Mutational analysis of a minibinder designed against AcpK

The starting design was a helical minibinder of 91 residues, modelled against a largely helical face of the polyketide biosynthesis acyl-carrier protein AcpK from Actinomycetes. All structures here were predicted, and each verdict on binding was computed from the modelled interface rather than measured.

Target sequence: MNEAEIFALIRAQLIEIVPEAADVEITLDHSMRDLGANSIDRMDVVITVQDELGIKVPNAELTRANDLRSLVELFSAHASAHA

Starting binder sequence: SPEEVKEAYEKVKKAIKERGLESSKEIRKAIREVLRELSHNNPALRYLVKEGDGSELNEFVKEVLEKIRDDPDLSEEVRENARRIIEFLEN

This is the structural model for those sequences.
Amino acid sequence: MNEAEIFALIRAQLIEIVPEAADVEITLDHSMRDLGANSIDRMDVVITVQDELGIKVPNAELTRANDLRSLVELFSAHASAHA
Amino acid sequence: SPEEVKEAYEKVKKAIKERGLESSKEIRKAIREVLRELSHNNPALRYLVKEGDGSELNEFVKEVLEKIRDDPDLSEEVRENARRIIEFLEN
């Protein structure tokens, strides 16, 4: 539920999948695309994070989340709904 | 492109067997690496990877995973993890 913890998780997975993302200060206003993630990378990050949070987010909602802020809020909302 | 799916599947299968991959994360990493490799020489895959909105890529990856899930030459753990990833992509 903690948004800061969800952000840290997304950042950790993004850096693991796209090491070059660690070369910048990752902010909530960045998109994964801005940080160098291609379509395969972005899919892998969102699957990994959903798996770790134990949630399922509809793909339509994921495609509408264009920055890390939107993504964090989306995952937080779904994680809270299960609690 | 069934032939592109088959090529990707065969390369992913080879990586799984040679490196002893079993976990969901390892299988996804192998798929990602194979697709990046193939996209260097295949403009259709390159477009799918770089320019697509993700839905066509998800279908492509799902088709590769279906071949993995159905392959009796791969371990039960590999096949079950492929099934779980497919279920994730379908929801």

Helix 2 of the binder presented basic side chains to acidic ones on the target, with salt bridges from K25 to target E16, from R28 and R32 to target D44, and from R36 to target D41. Binder R32, L35, V49 and L57 gathered around target I40, and the backbone of V49 hydrogen-bonded to that of target S39. Further along, binder V61 and L89 rested on target M43, F88 lay across target I47, Q50 and D51, and R84 paired with target D51. Each variant was built on the best design up to that point, the incumbent, and compared with it.

1. L48H replaced a leucine in binder helix 3 that only grazed target S39. The variant ranked about level with the starting design and was not kept. H48 hydrogen-bonded to target S39 through its backbone, a contact that needs no particular side chain, which may explain why the exchange mattered so little.

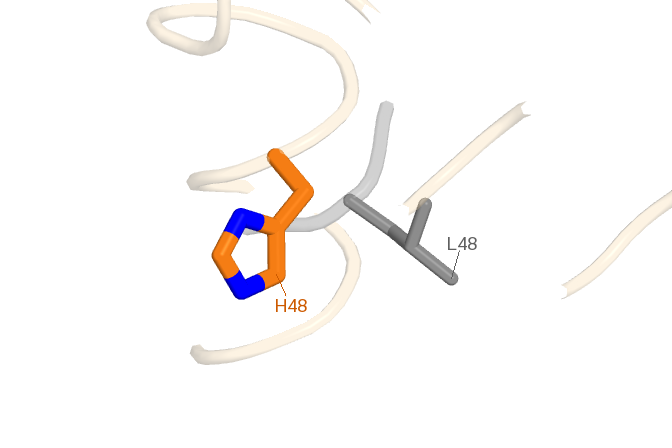
The site of L48H, with the old side chain in gray and the new one in orange; target residues, otherwise blue, are too distant to appear. In every panel, a dashed line is a polar contact in that particular model; some don't hold up in repeat predictions, and the text doesn't count them.

2. R28P/V49F/L57P altered binder helices 2, 3 and 4. Besides pairing with target D44, R28 had contacted target I47 and T48, while V49 and L57 had covered the target stretch from N38 to I40. This was a far poorer predicted binder, and it was discarded. It could not be placed reliably on the target. Proline lacks the amide hydrogen that a helix relies on, so distortion of helices 2 and 4 was a plausible cause, although V49F may have contributed.

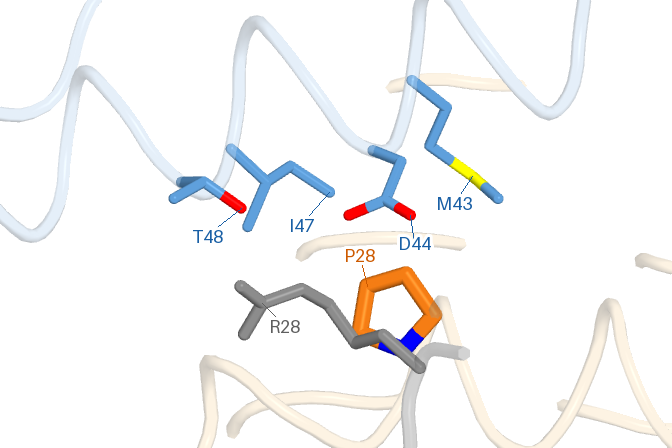
R28P, shown with target M43, D44, I47 and T48.

3. L57I exchanged the helix 4 leucine lying against target S39 and I40 for its isomer. The variant ranked far better and became the incumbent. I57 touched the same residues, but hydrogen bonds appeared elsewhere, from binder K25 to target Q13 and from the backbones of binder L48 and E90 to target S39 and K56, respectively. The local contacts did not explain so large a gain; branching nearer the backbone may have subtly reseated the whole binder.

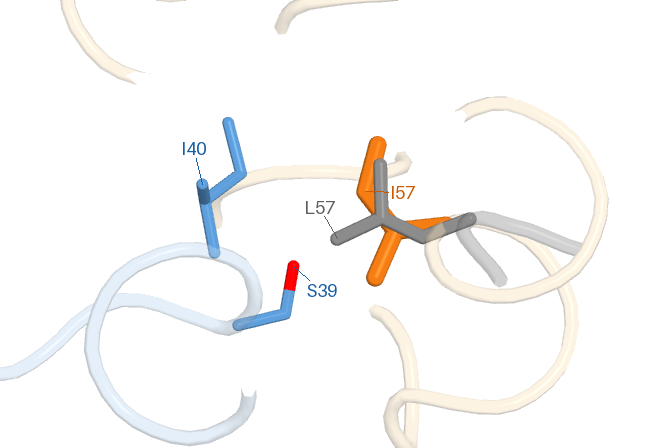
L57I beside target S39 and I40.

4. In R32Y/I57Y/N58I, the arginine had paired with target D44 and lain along target I17 and I40, the isoleucine had covered target S39 and I40, and the asparagine had scarcely reached target M43. Together the mutations were expected to hurt severely, and the incumbent stood. No dependable binding arrangement emerged. A lost salt bridge and the crowding of target I40 by aromatic rings were both possible reasons.

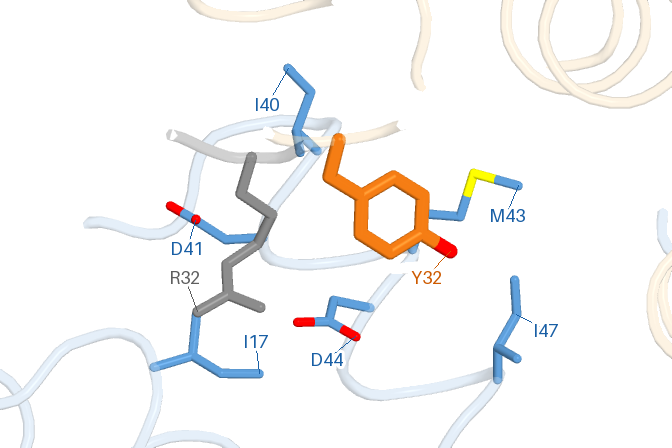
R32Y among target residues including I17, I40, D41 and D44.

5. V49L lengthened the helix 3 residue that sat on target N38 and I40 and bonded through its backbone to target S39. Predicted binding was essentially unchanged, so the valine stayed. L49 reproduced these contacts, suggesting that the site accommodated either aliphatic side chain.

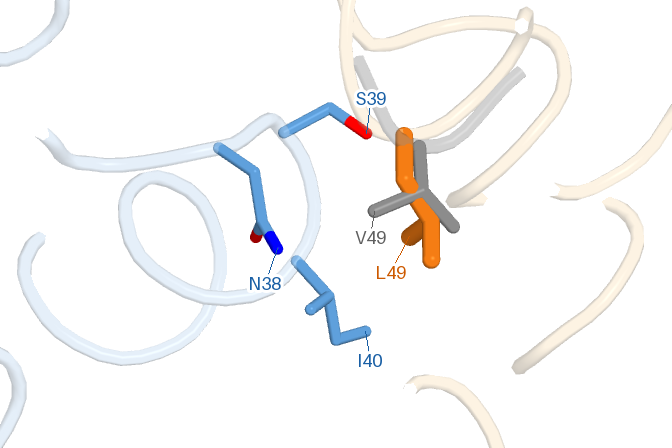
V49L next to target N38, S39 and I40.

6. K25G/L35F/I85W changed a lysine bonded to target Q13 and E16, a leucine resting on target I40, and a helix 5 isoleucine in marginal contact with target I47. The variant ranked far worse and was dropped. G25 had no stable partner, F35 remained on target I40, and W85 pressed against target M43 and I47. Binder L48 lost its bond to target S39, and V49 its backbone pairing with that serine. The larger rings may have displaced the binder, while glycine removed a charge pair and could have loosened helix 2.

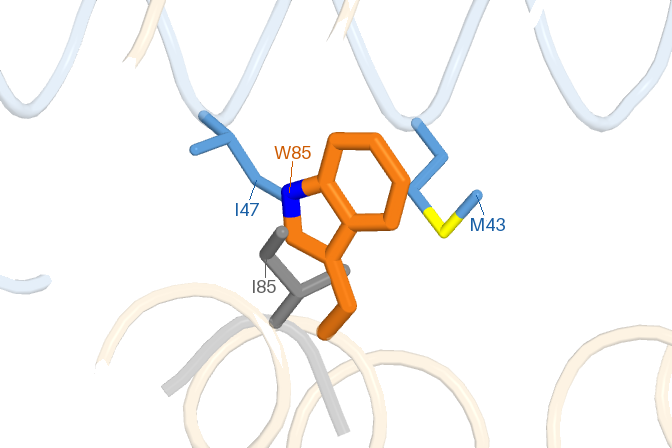
I85W with target M43 and I47, the earlier binder superimposed on the new pose.

7. K25Y/R28V/K50D substituted three basic residues. K25 had engaged target Q13 and E16, R28 target D44, I47 and T48, and the backbone of K50 target R33. The result was a much poorer predicted binder, which was not retained. Its position on the target was too uncertain to interpret, but a loss of positive charge probably suited this acidic surface badly.

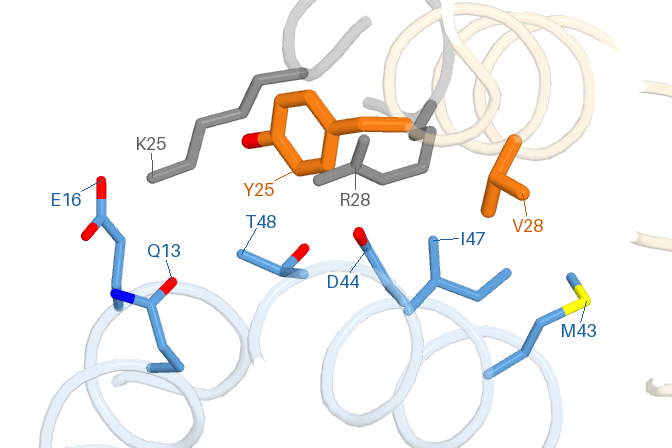
R28V and K25Y, with target residues including Q13, E16, D44 and T48.

8. V49H/V61R/E90T involved the valine spanning target N38 to I40, the helix 4 valine on target M43, and a loop glutamate whose backbone bonded to target K56. This combination ranked worse, leaving the incumbent in place. H49 hydrogen-bonded to target N38 but gave up the valine's packing and backbone bonds, R61 stayed on target M43 and paired with target D44, and T90 merely brushed target N59. Salt bridges also formed from binder E51 to target R33 and from binder E87 to target K56. The added charge pairs apparently did not make up for a looser fit around target S39 and I40.

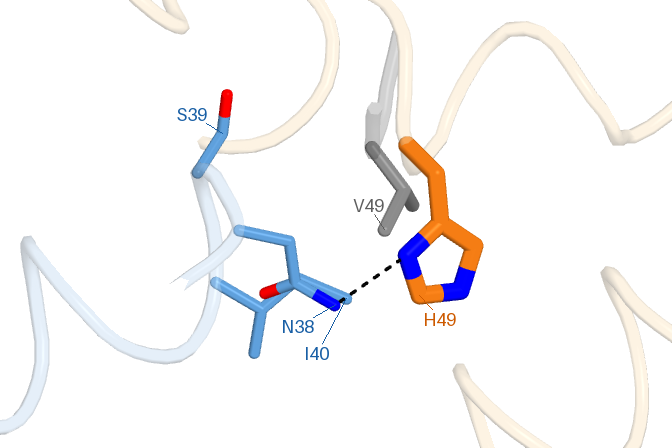
V49H alongside target N38, S39 and I40.

9. F88E/L89M/N91R lay at the binder's C-terminal end. F88 had covered target I47, Q50 and D51, L89 had contacted target M43, I47 and N59, and N91 had lightly touched target K56 and N59. The set was expected to hurt greatly and was rejected. The model gave no trustworthy placement. One possible cause was the exchange of a packed ring for a carboxylate near target D51, though its effect was not isolated.

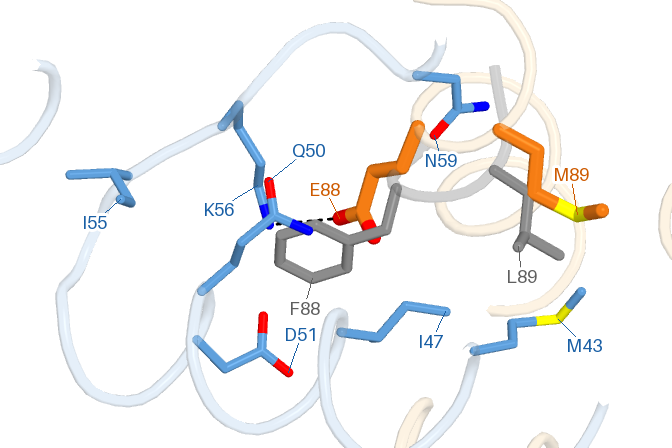
F88E and L89M facing target residues including M43, I47, Q50 and D51.

10. V49L/E87Y/F88Y combined the earlier substitution beside target N38 and I40 with mutations in helix 5, where E87 had hardly met target K56 and F88 had lain on target I47, Q50 and D51. The variant was a better predicted binder, and all three mutations were carried forward. L49 kept the valine's contacts, Y87 leaned on target K56, and Y88 preserved the ring's packing while adding a hydrogen bond to target D51. Binder D53 also reached target T63. Since V49L alone had been neutral, the gain probably arose from one or both tyrosines.

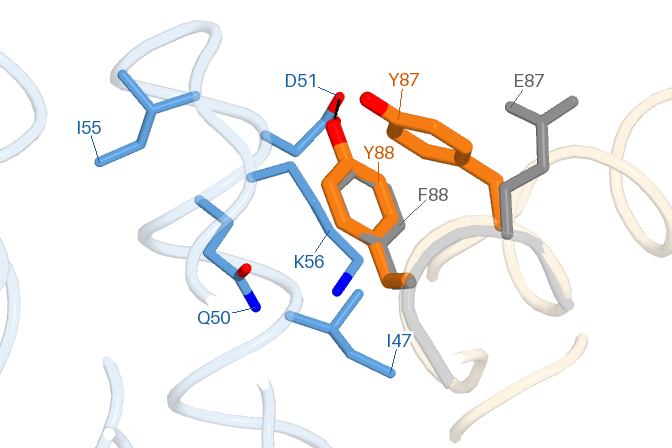
F88Y and E87Y with target I47, Q50, D51, I55 and K56.

11. V61L/Y88F/L89F enlarged the binder residues resting on target M43 and removed the hydroxyl bonded to target D51. It ranked far worse than the new incumbent and was set aside. L61 moved to target I40, F88 left target D51 while touching target K56 and N59, and F89 kept target M43 and N59 but lost I47. Phenylalanine at position 88 had served in earlier incumbents, so excess bulk near target M43 seemed likely to account for part of the decline.

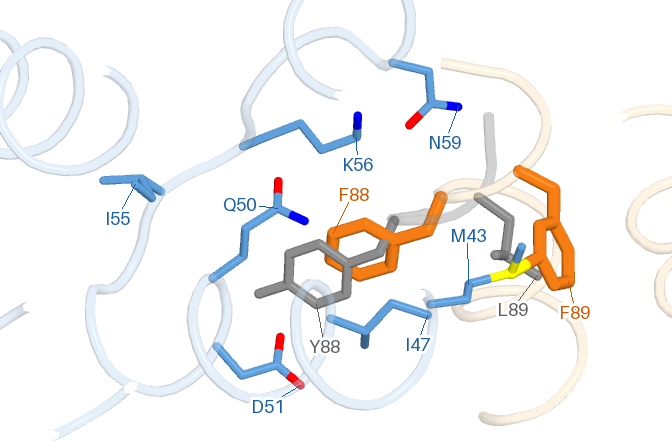
Y88F and L89F near target residues including M43, I47, D51 and N59.

12. Before K29H/L48R/G54K, binder K29 and G54 had made only glancing contact with target D44 and S39, respectively, and the backbone of L48 had bonded to target S39. The mutations were expected to hurt and were not adopted. H29 remained peripheral, R48 held no lasting contact, and K54 reached target T63 and the backbone of target L62. Binder G52 lost its backbone bonds to target R33 and R42, and D53 left target T63, suggesting that the binder loop had shifted, perhaps because it lacked the flexible G54.

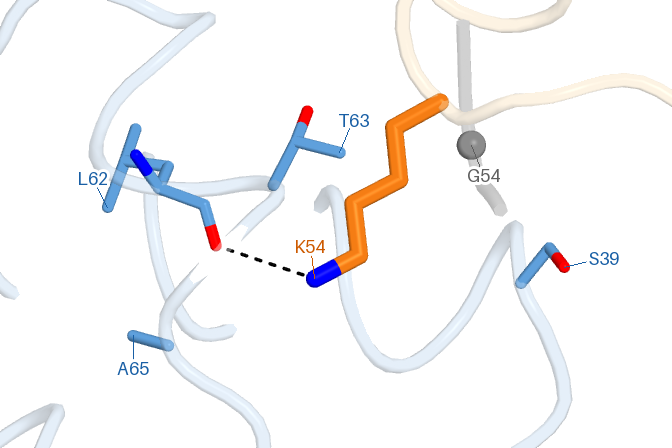
G54K with target S39, L62, T63 and A65.

13. Y87R replaced the tyrosine lying against target K56. The ranking scarcely moved, and the tyrosine was retained. R87 only skirted that lysine, and binder D53 parted from target T63. Neither contact therefore seemed important, which pointed indirectly to F88Y as the useful mutation in variant 10.

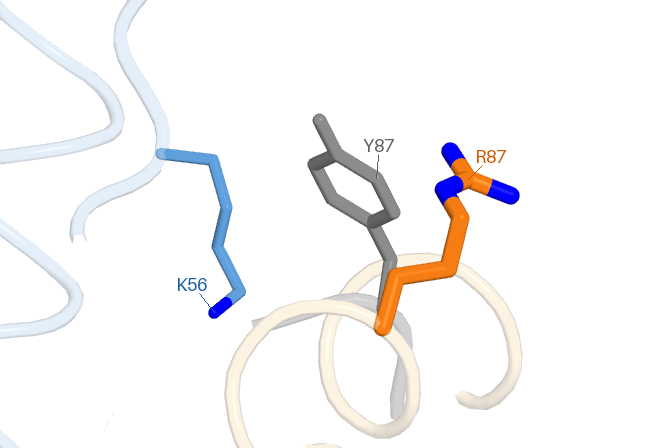
Y87R and target K56.

14. L49N put an amide in place of the leucine that covered target N38 and I40 and bonded through its backbone to target S39. The variant was a poorer predicted binder, so the leucine remained. N49 kept those contacts and even added a hydrogen bond to the backbone of target I40, although binder G52 lost its bond to target R42. The contacts alone offered little explanation; shielding a polar group from water beside target I40 may have cost more than the new bond returned.

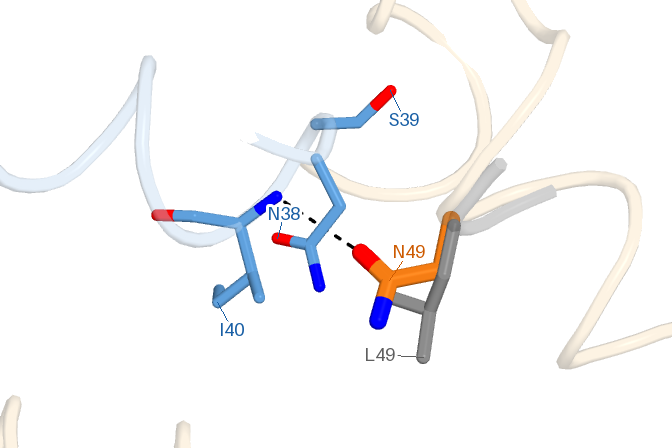
L49N against target N38, S39 and I40.

15. E3K/R36N/K50Y changed a helix 1 glutamate with no regular target partner, the arginine paired with target D41, and the lysine whose backbone bonded to target R33. The set was expected to help, and the variant became the incumbent. K3 stayed out of contact. N36 and Y50 both hydrogen-bonded to target N38, and Y50 also packed against it while keeping the bond to target R33. Closer engagement of target N38 plausibly outweighed the loss of the salt bridge and of contacts from binder G52 and D53, but no single mutation could be credited.

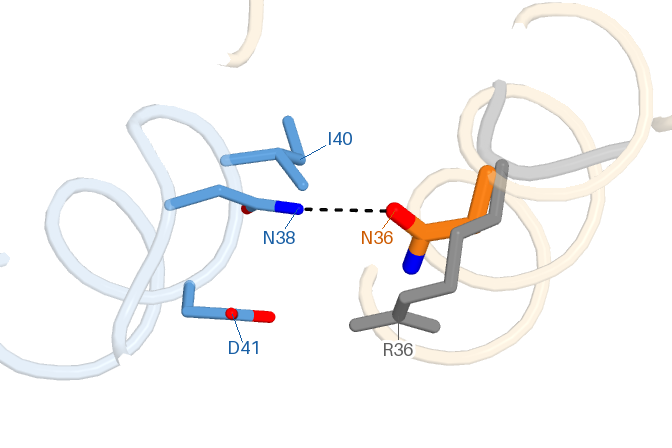
R36N with target N38, I40 and D41.

16. R32Y/L49I/Y88L replaced the arginine spanning target I17, I40 and D44, the leucine on target N38 and I40, and the tyrosine over target I47, Q50 and D51. The variant ranked far worse and was not kept. I49 preserved the leucine's contacts, whereas Y32 retained only target I40 and L88 only target Q50. The hydrogen bonds from binder N36 and Y50 to target N38 also disappeared. The losses at positions 32 and 88 were the likelier causes, though their shares could not be separated.

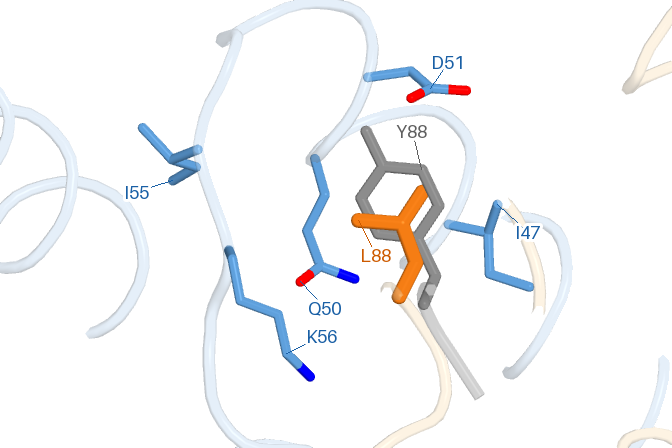
Y88L beside target I47, Q50, D51, I55 and K56.

The best design overall was variant 15, which carried E3K/R36N/V49L/K50Y/L57I/E87Y/F88Y. It ranked far better than the starting design, and its interface was predicted with confidence.

Final binder sequence: SPKEVKEAYEKVKKAIKERGLESSKEIRKAIREVLNELSHNNPALRYLLYEGDGSEINEFVKEVLEKIRDDPDLSEEVRENARRIIYYLEN

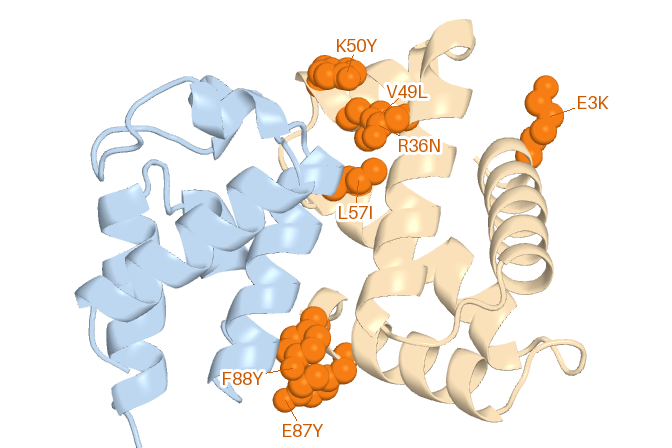
The final complex, with the target in pale blue, the binder in pale orange and the side chains that differ from the start as orange spheres.

Taken together, the predictions favored a binder that enclosed target I40 and M43 with modestly sized aliphatic side chains at positions 35, 49, 57, 61 and 89. Isoleucine at 57 was the only mutation to improve the ranking on its own. Position 49 accepted valine or leucine, with its backbone bonded to target S39, but fared worse as asparagine. Around this core, the preferred designs kept basic residues at 25, 28 and 32 opposite target E16 and D44, and an aromatic ring at 88 over target I47, probably best a tyrosine able to bond to target D51. Asparagine at 36 and tyrosine at 50, both directed at target N38, were favored as part of a set, while positions 48 and 87 each tolerated a substitution.

The predictions disfavored combinations that put proline or glycine into the interface helices, removed the basic residues facing target E16 and D44, crowded the hydrophobic core, or took the ring from position 88. Because those mutations came in groups, their individual costs remained uncertain. Extra hydrogen bonds and salt bridges did not by themselves ensure better predicted binding, and they accompanied gains only where the nonpolar packing was preserved.